Edits to a helical minibinder against a carboxypeptidase regulatory-like domain

The target was a carboxypeptidase regulatory-like domain-containing protein from Planctomycetaceae: MSPVEGIVQQNGQPVPAAFVFFRPEKGKSSAATTDANGRYILSSVSGEMQGAVLGSHQVTITLGISPEPVSDGKTVTNDGALKLSQYVLPEPVIVKSGGNNILLVIPSETSTSPSEPTPEK

The starting binder had 63 residues: SPQLARDVENARRLALRMVIRNARRMFGGRISRRMLRQIRRLVREPFTRMGRMFDRMEAAANN

The two are predicted to dock like this:
Amino acid sequence: MSPVEGIVQQNGQPVPAAFVFFRPEKGKSSAATTDANGRYILSSVSGEMQGAVLGSHQVTITLGISPEPVSDGKTVTNDGALKLSQYVLPEPVIVKSGGNNILLVIPSETSTSPSEPTPEK
Amino acid sequence: SPQLARDVENARRLALRMVIRNARRMFGGRISRRMLRQIRRLVREPFTRMGRMFDRMEAAANN
Repeated sequence: MSPVEGIVQQNGQPVPAAFVFFRPEKGKSSAATTDANGRYILSSVSGEMQGAVLGSHQVTITLGISPEPVSDGKTVTNDGALKLSQYVLPEPVIVKSGGNNILLVIPSETSTSPSEPTPEK
Repeated sequence: SPQLARDVENARRLALRMVIRNARRMFGGRISRRMLRQIRRLVREPFTRMGRMFDRMEAAANN
């Protein structure tokens, strides 16, 4: 396992109080919570080891309760004050031997109606 | 896989602790049993769904 740290950002702003989950193709998963500056330091989800296994990881980011909902996130709300948003990052993240400092960017997606014209022969 | 299930469960518990701690800060330490139950449900479903998604990806890769 190698050390992994970094920042979570959305729209160029650090995201505090976010739960980051790194799922490797093989081996033990790692997670962290971002601090007030949006910084995270991974540990195995059991908490026994720092860092993450080498290789490709699928990353998800879960936002805790926020005063304002993320405009582009998928939100499940029962009350107006309690919201939880979860994002699956579109590209895998690679953990290398040695130190890793990896910026995680929550995608900002707008709802669009994509229509592709069918090519004509 | 058994390891994926354990990892997702551990991640769920860590996330739950984070959400509860954040809620206490937002509401001045006042969390009713009803709000706590709602928080547990809000956290449990996304992580259950994520675990099932990863299980399907593993099964497809092993064909």

The site centered on target strands carrying F19, F21, R23, Q58 and T60, flanked by loops bearing S29, V45, I65, L82 and L84. The binder's first helix set A11, L14, A15 and M18 against target F19, and its second brought M50 and F54 onto target F21. All structures and binding effects described here came from modelling, and none is an experimental result. The starting design served as the first lead.

The first variant, M18→N/M26→W/F47→Y/M50→V, was predicted to bind far more weakly. Binder M18 and F47 had lain against target F19, M50 against target F21, and M26 against target I65. No reliable pose emerged to show which edit mattered.

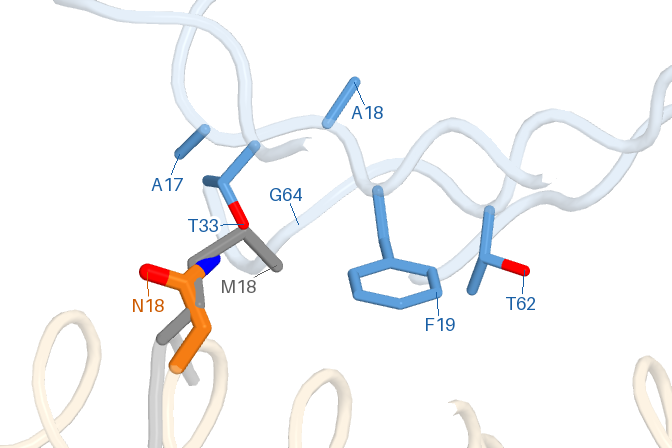
M18→N near target A18, F19 and T33, with the old side chain gray, the new one orange and target residues blue. These views use one predicted model apiece and draw its polar contacts as dashes; a bond that most other predictions lack is treated as absent in the text.

For L14→F/A23→I/M50→A, the predicted effect was strongly negative. The binder could not be placed with confidence, though shortening M50 may have removed useful cover from target F21 and T60.

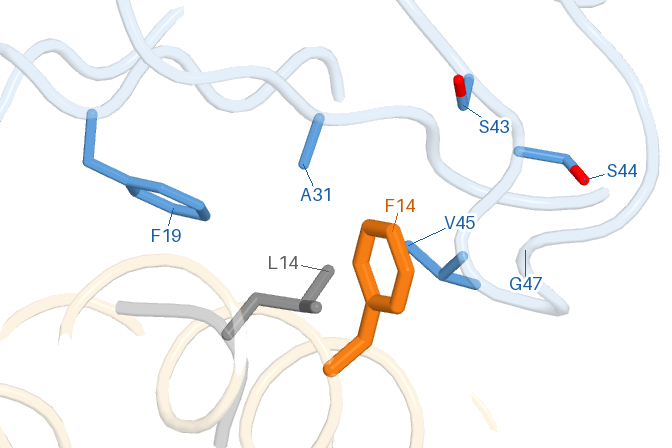
L14→F near target F19 and V45.

A11→D alone was computed to be highly unfavorable. The alanine had rested on target F19 and F21. The new pose was uncertain, but burying a carboxylate against these aromatic rings would probably be costly.

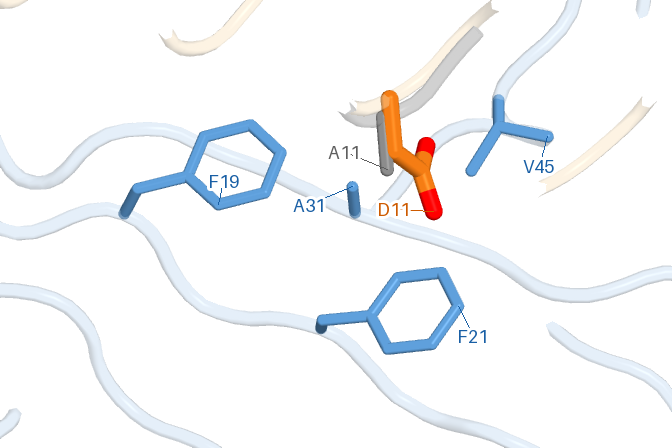
A11→D laid onto the earlier pose, beside target F19 and F21.

With L4→I/N22→Q/R34→K/F54→Y, the modelled interaction got stronger, and this became the current lead. The tyrosine kept the ring's contacts with target F21, R23 and Q58 and added hydrogen bonds to T60 and the Q58 backbone. The longer glutamine reached target G64 and I65, hydrogen bonding to the I65 backbone. Binder I4 still met target R23, and K34 had no lasting contact. The new hydrogen bonds plausibly outweighed the loss of binder E58's salt bridge to target R23.

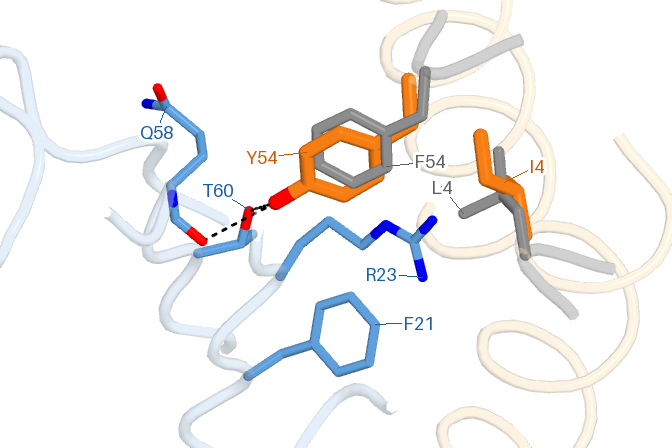
F54→Y and L4→I with target F21, R23, Q58 and T60.

D7→N/A11→R/P46→L was predicted to bind much more weakly. Binder D7 had formed a salt bridge with target R23 and hydrogen bonds with target S29. Removing that charge or crowding arginine into alanine's space could each have hurt, but there was no dependable pose to check.

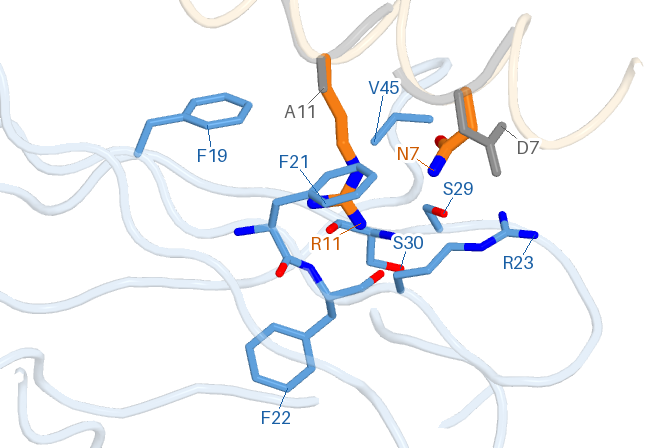
D7→N and A11→R laid onto the earlier pose, near target F19, F21, R23 and S29.

V8→I left predicted binding about the same and was not kept. The isoleucine only grazed target F21, while some contacts elsewhere lapsed, including binder D7's salt bridge.

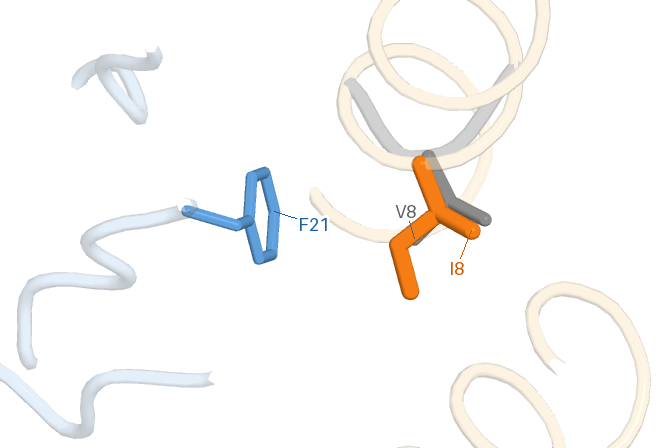
V8→I beside target F21.

P46→K was computed to be favorable and joined the current lead. Proline had scarcely reached target L84 and Q86, whereas lysine lay against both and hydrogen bonded to the L84 backbone. That extra reach likely explained the gain, even though binder Y54 lost its bond to the target Q58 backbone.

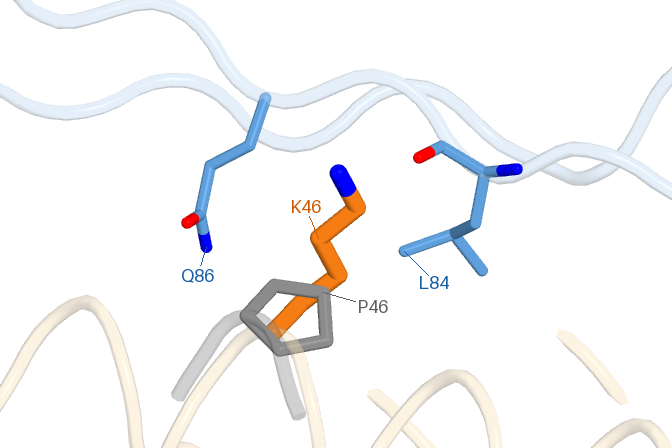
P46→K with target L84 and Q86.

The modelled interaction got much weaker with M18→N/F27→W/M50→Y/M53→V. Asparagine traded broad packing over target A17, A18, F19 and T33 for a hydrogen bond to the A17 backbone. Binder Y50 bonded to target T60, but neighboring Y54 lost its packing on target F21 and Q58, suggesting crowding. Contacts with target V76, N78 and V88 also went.

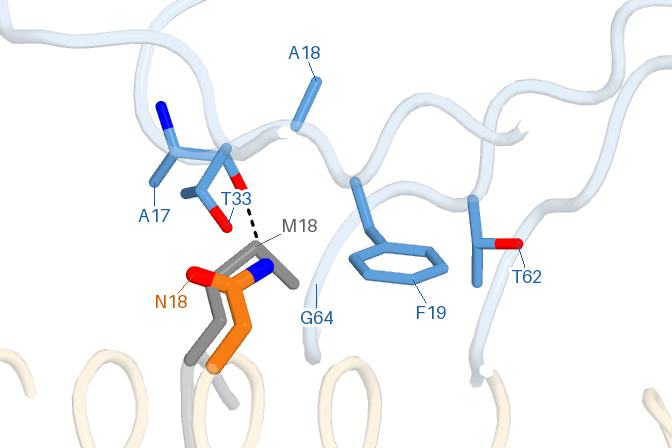
M18→N among target A17, A18, F19 and T33.

F27→V/K46→M/F47→H had a strongly negative predicted effect. It removed the lysine's amine and put a more polar ring where binder F47 had met target F19 and T62. Either might have mattered, but the pose was too uncertain to say.

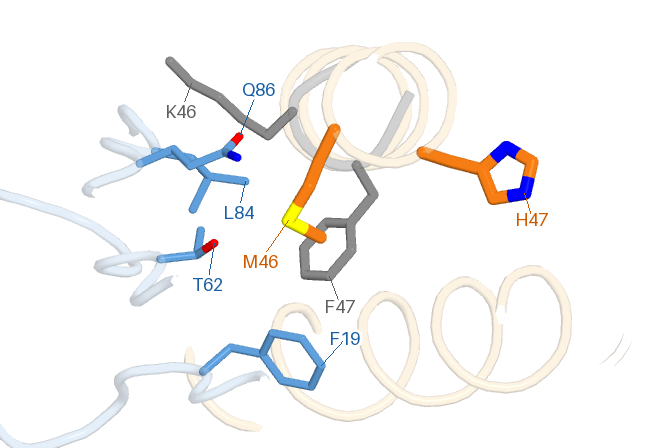
K46→M and F47→H near target F19, T62, L84 and Q86.

A15→Y/L42→Y/Y54→Q was computed to be very unfavorable. Binder Y15 added contacts with target T62 and L63, and Y42 kept the leucine's partners. Glutamine, however, held only a hydrogen bond to target R23, so losing the ring's packing and its bond to target T60 was a likely cause.

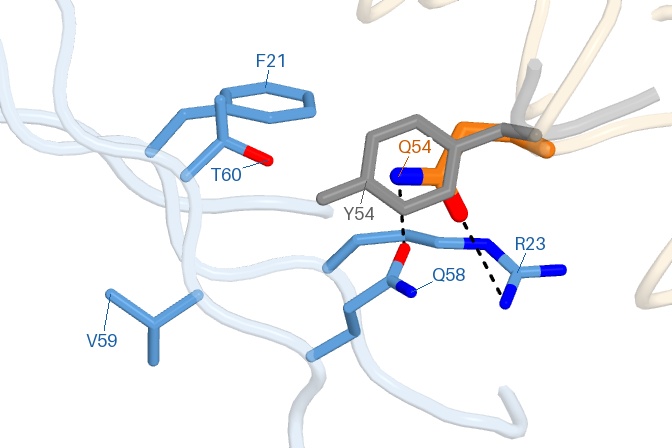
Y54→Q with target F21, R23, Q58 and T60.

Predicted binding fell sharply with D7→E/A23→K/Y54→W. Glutamate paired with target R23 but gave up the hydrogen bonds to target S29, perhaps because it was too long. Tryptophan bonded to target Q58 in place of T60. The lysine met target L82, while binder Q22 lost its bond to the target I65 backbone.

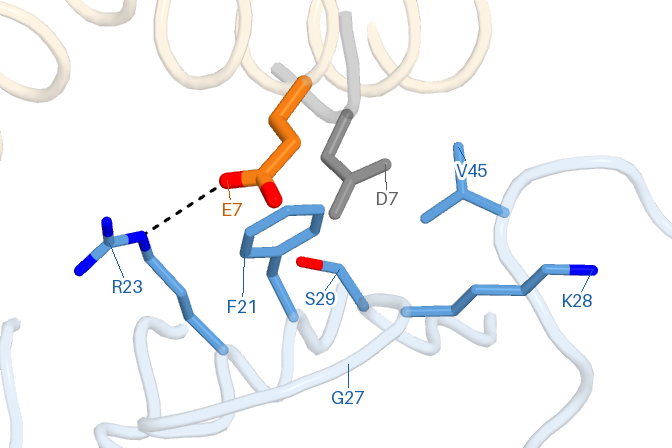
D7→E near target R23, S29 and V45.

L14→Y was predicted to bind more weakly. The tyrosine stayed on target F19 but exchanged V45 for A31, A32 and T33. These contacts did not clearly explain the loss, though leucine may simply have fitted better.

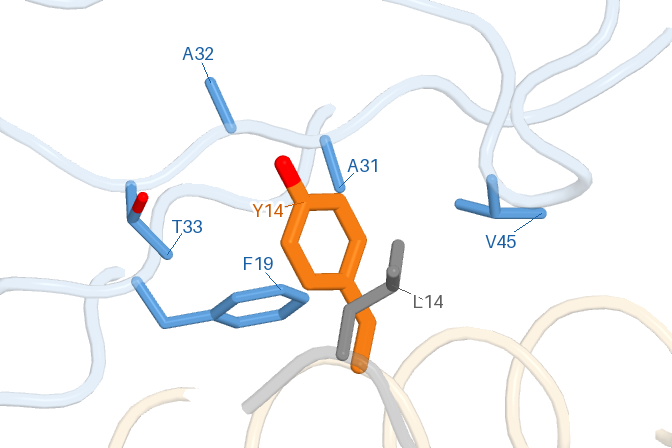
L14→Y with target F19, A31, A32, T33 and V45.

For I4→V/N10→Y/M53→Y/Y54→M, the computed outcome was highly unfavorable. Binder V4 remained marginal, and the new tyrosines hydrogen bonded to the target's V45 backbone and Q58. Methionine still covered target F21 and R23 but lost Q58 and T60, again pointing toward binder position 54.

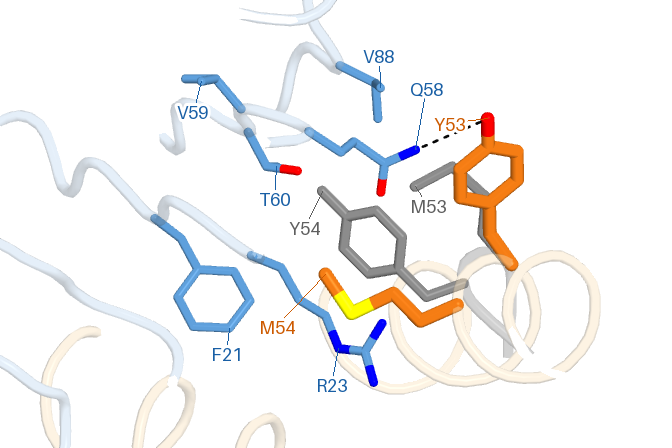
Y54→M and M53→Y near target F21, Q58, T60 and V88.

N62→Q was essentially neutral in the prediction and was dropped. Neither amide made lasting contact with the target.

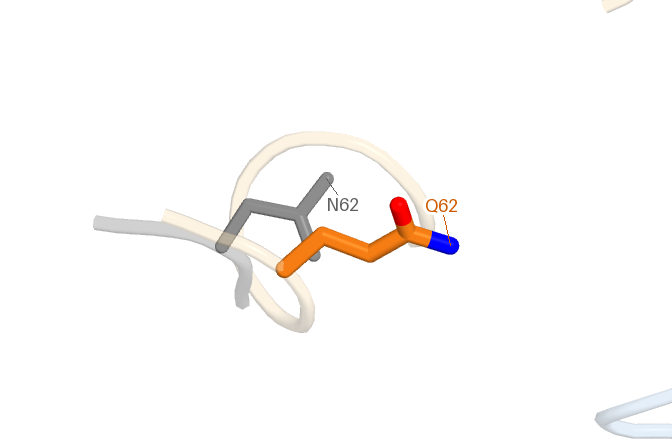
N62→Q, with no target residue close enough to draw.

Q3→L/A23→M/Y54→D made the modelled interaction far weaker. Leucine lost a hydrogen bond to the target G27 backbone, methionine met target I65 and L82, and the pose shifted. Aspartate formed a salt bridge with target R23, apparently a poor substitute for the tyrosine's contacts.

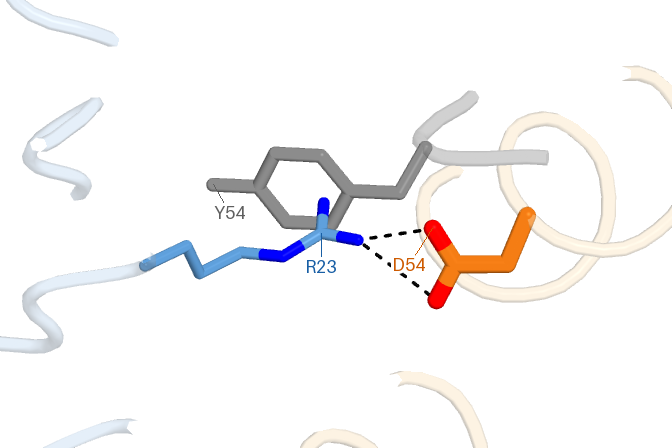
Y54→D beside target R23, with the old binder laid onto the new pose.

M18→A made little difference to predicted binding and was not retained. Alanine only brushed target T33, while binder Q38 gained a hydrogen bond to the target L82 backbone. Either that compensated, or the methionine's broad packing was worth less than it looked.

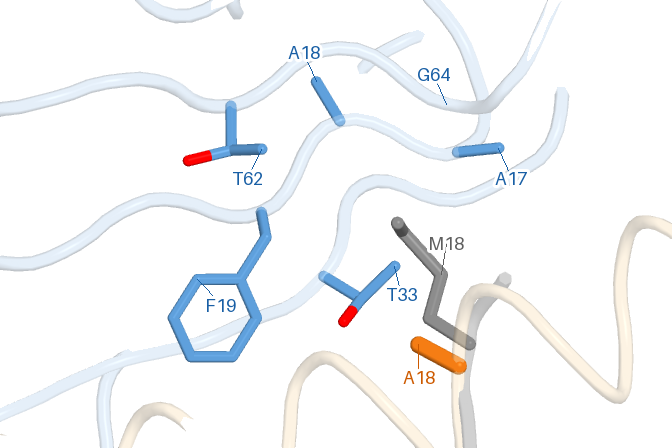
M18→A near target A17, A18, F19 and T33.

Q3→F/N10→R/F27→L was predicted to bind more tightly and became the current lead. Arginine extended along target V45 to S46, and leucine met target T77 in place of V76 and N78. Binder Q38 gained hydrogen bonds to the target backbone at G80 and L82, while binder F3 had no steady partner. Better seating against that loop may have helped, but no edit was isolated.

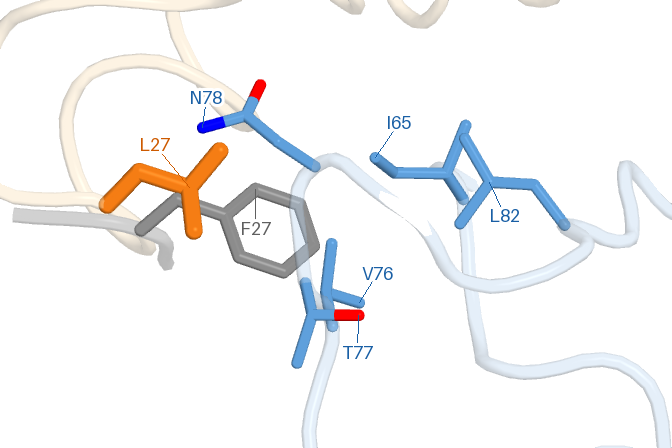
F27→L with target V76, T77 and N78.

With M18→Q/Q38→R/M53→D, the predicted effect was strongly negative. Glutamine retained only target T33, arginine kept the bond to target G80 but lost L82, and aspartate left target V88. Since alanine had been tolerated at binder position 18, lost packing there seemed an insufficient explanation.

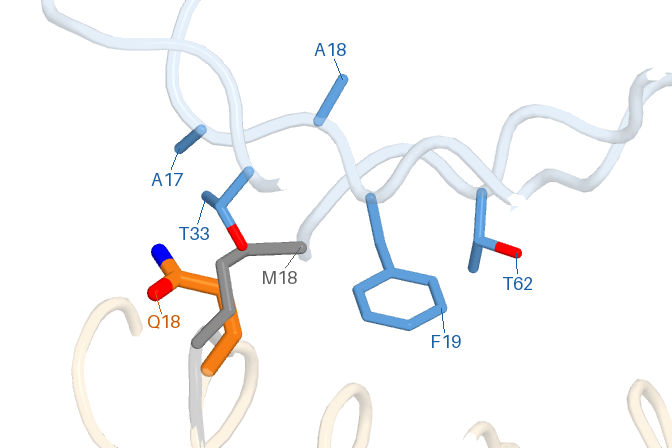
M18→Q near target A17, F19 and T33.

The best design overall carried Q3→F/L4→I/N10→R/N22→Q/F27→L/R34→K/P46→K/F54→Y. It was predicted to bind far more tightly than the start, with a confidently modelled interface.

Its sequence was: SPFIARDVERARRLALRMVIRQARRMLGGRISRKMLRQIRRLVREKFTRMGRMYDRMEAAANN

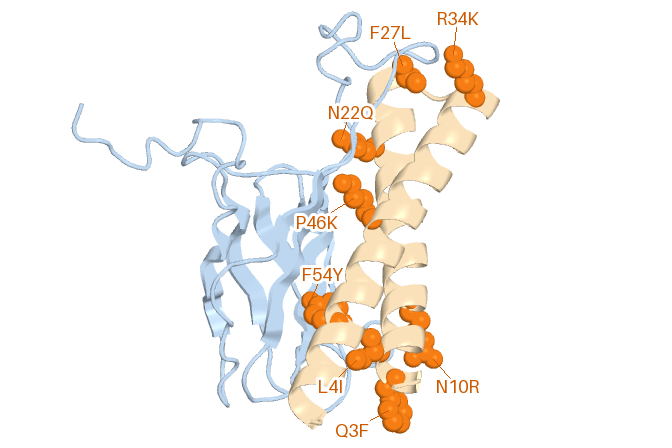
The whole final complex, with the target pale blue, the binder pale orange and side chains that differ from the start as orange spheres.

Taken together, the predictions favored a nonpolar cover over target F19 and F21, built from small binder residues A11 and A15 and larger L14, F47 and M50. Around it they favored polar groups of suitable reach: binder D7 at target S29 and R23, Y54 at target Q58 and T60, and Q22, Q38 and K46 at the backbone of the target's loops. Of the gains, only lysine at 46 was established by a single edit.

On the binder, the predictions argued most directly against aspartate at 11 and tyrosine at 14. Every variant that replaced D7, F47, M50 or Y54 also fared much worse, although always alongside other edits, whereas positions 8, 18 and 62 each tolerated a substitution. The favored binder kept its hydrophobic center snug and added hydrogen bonds at the rim without giving up aromatic packing to get them.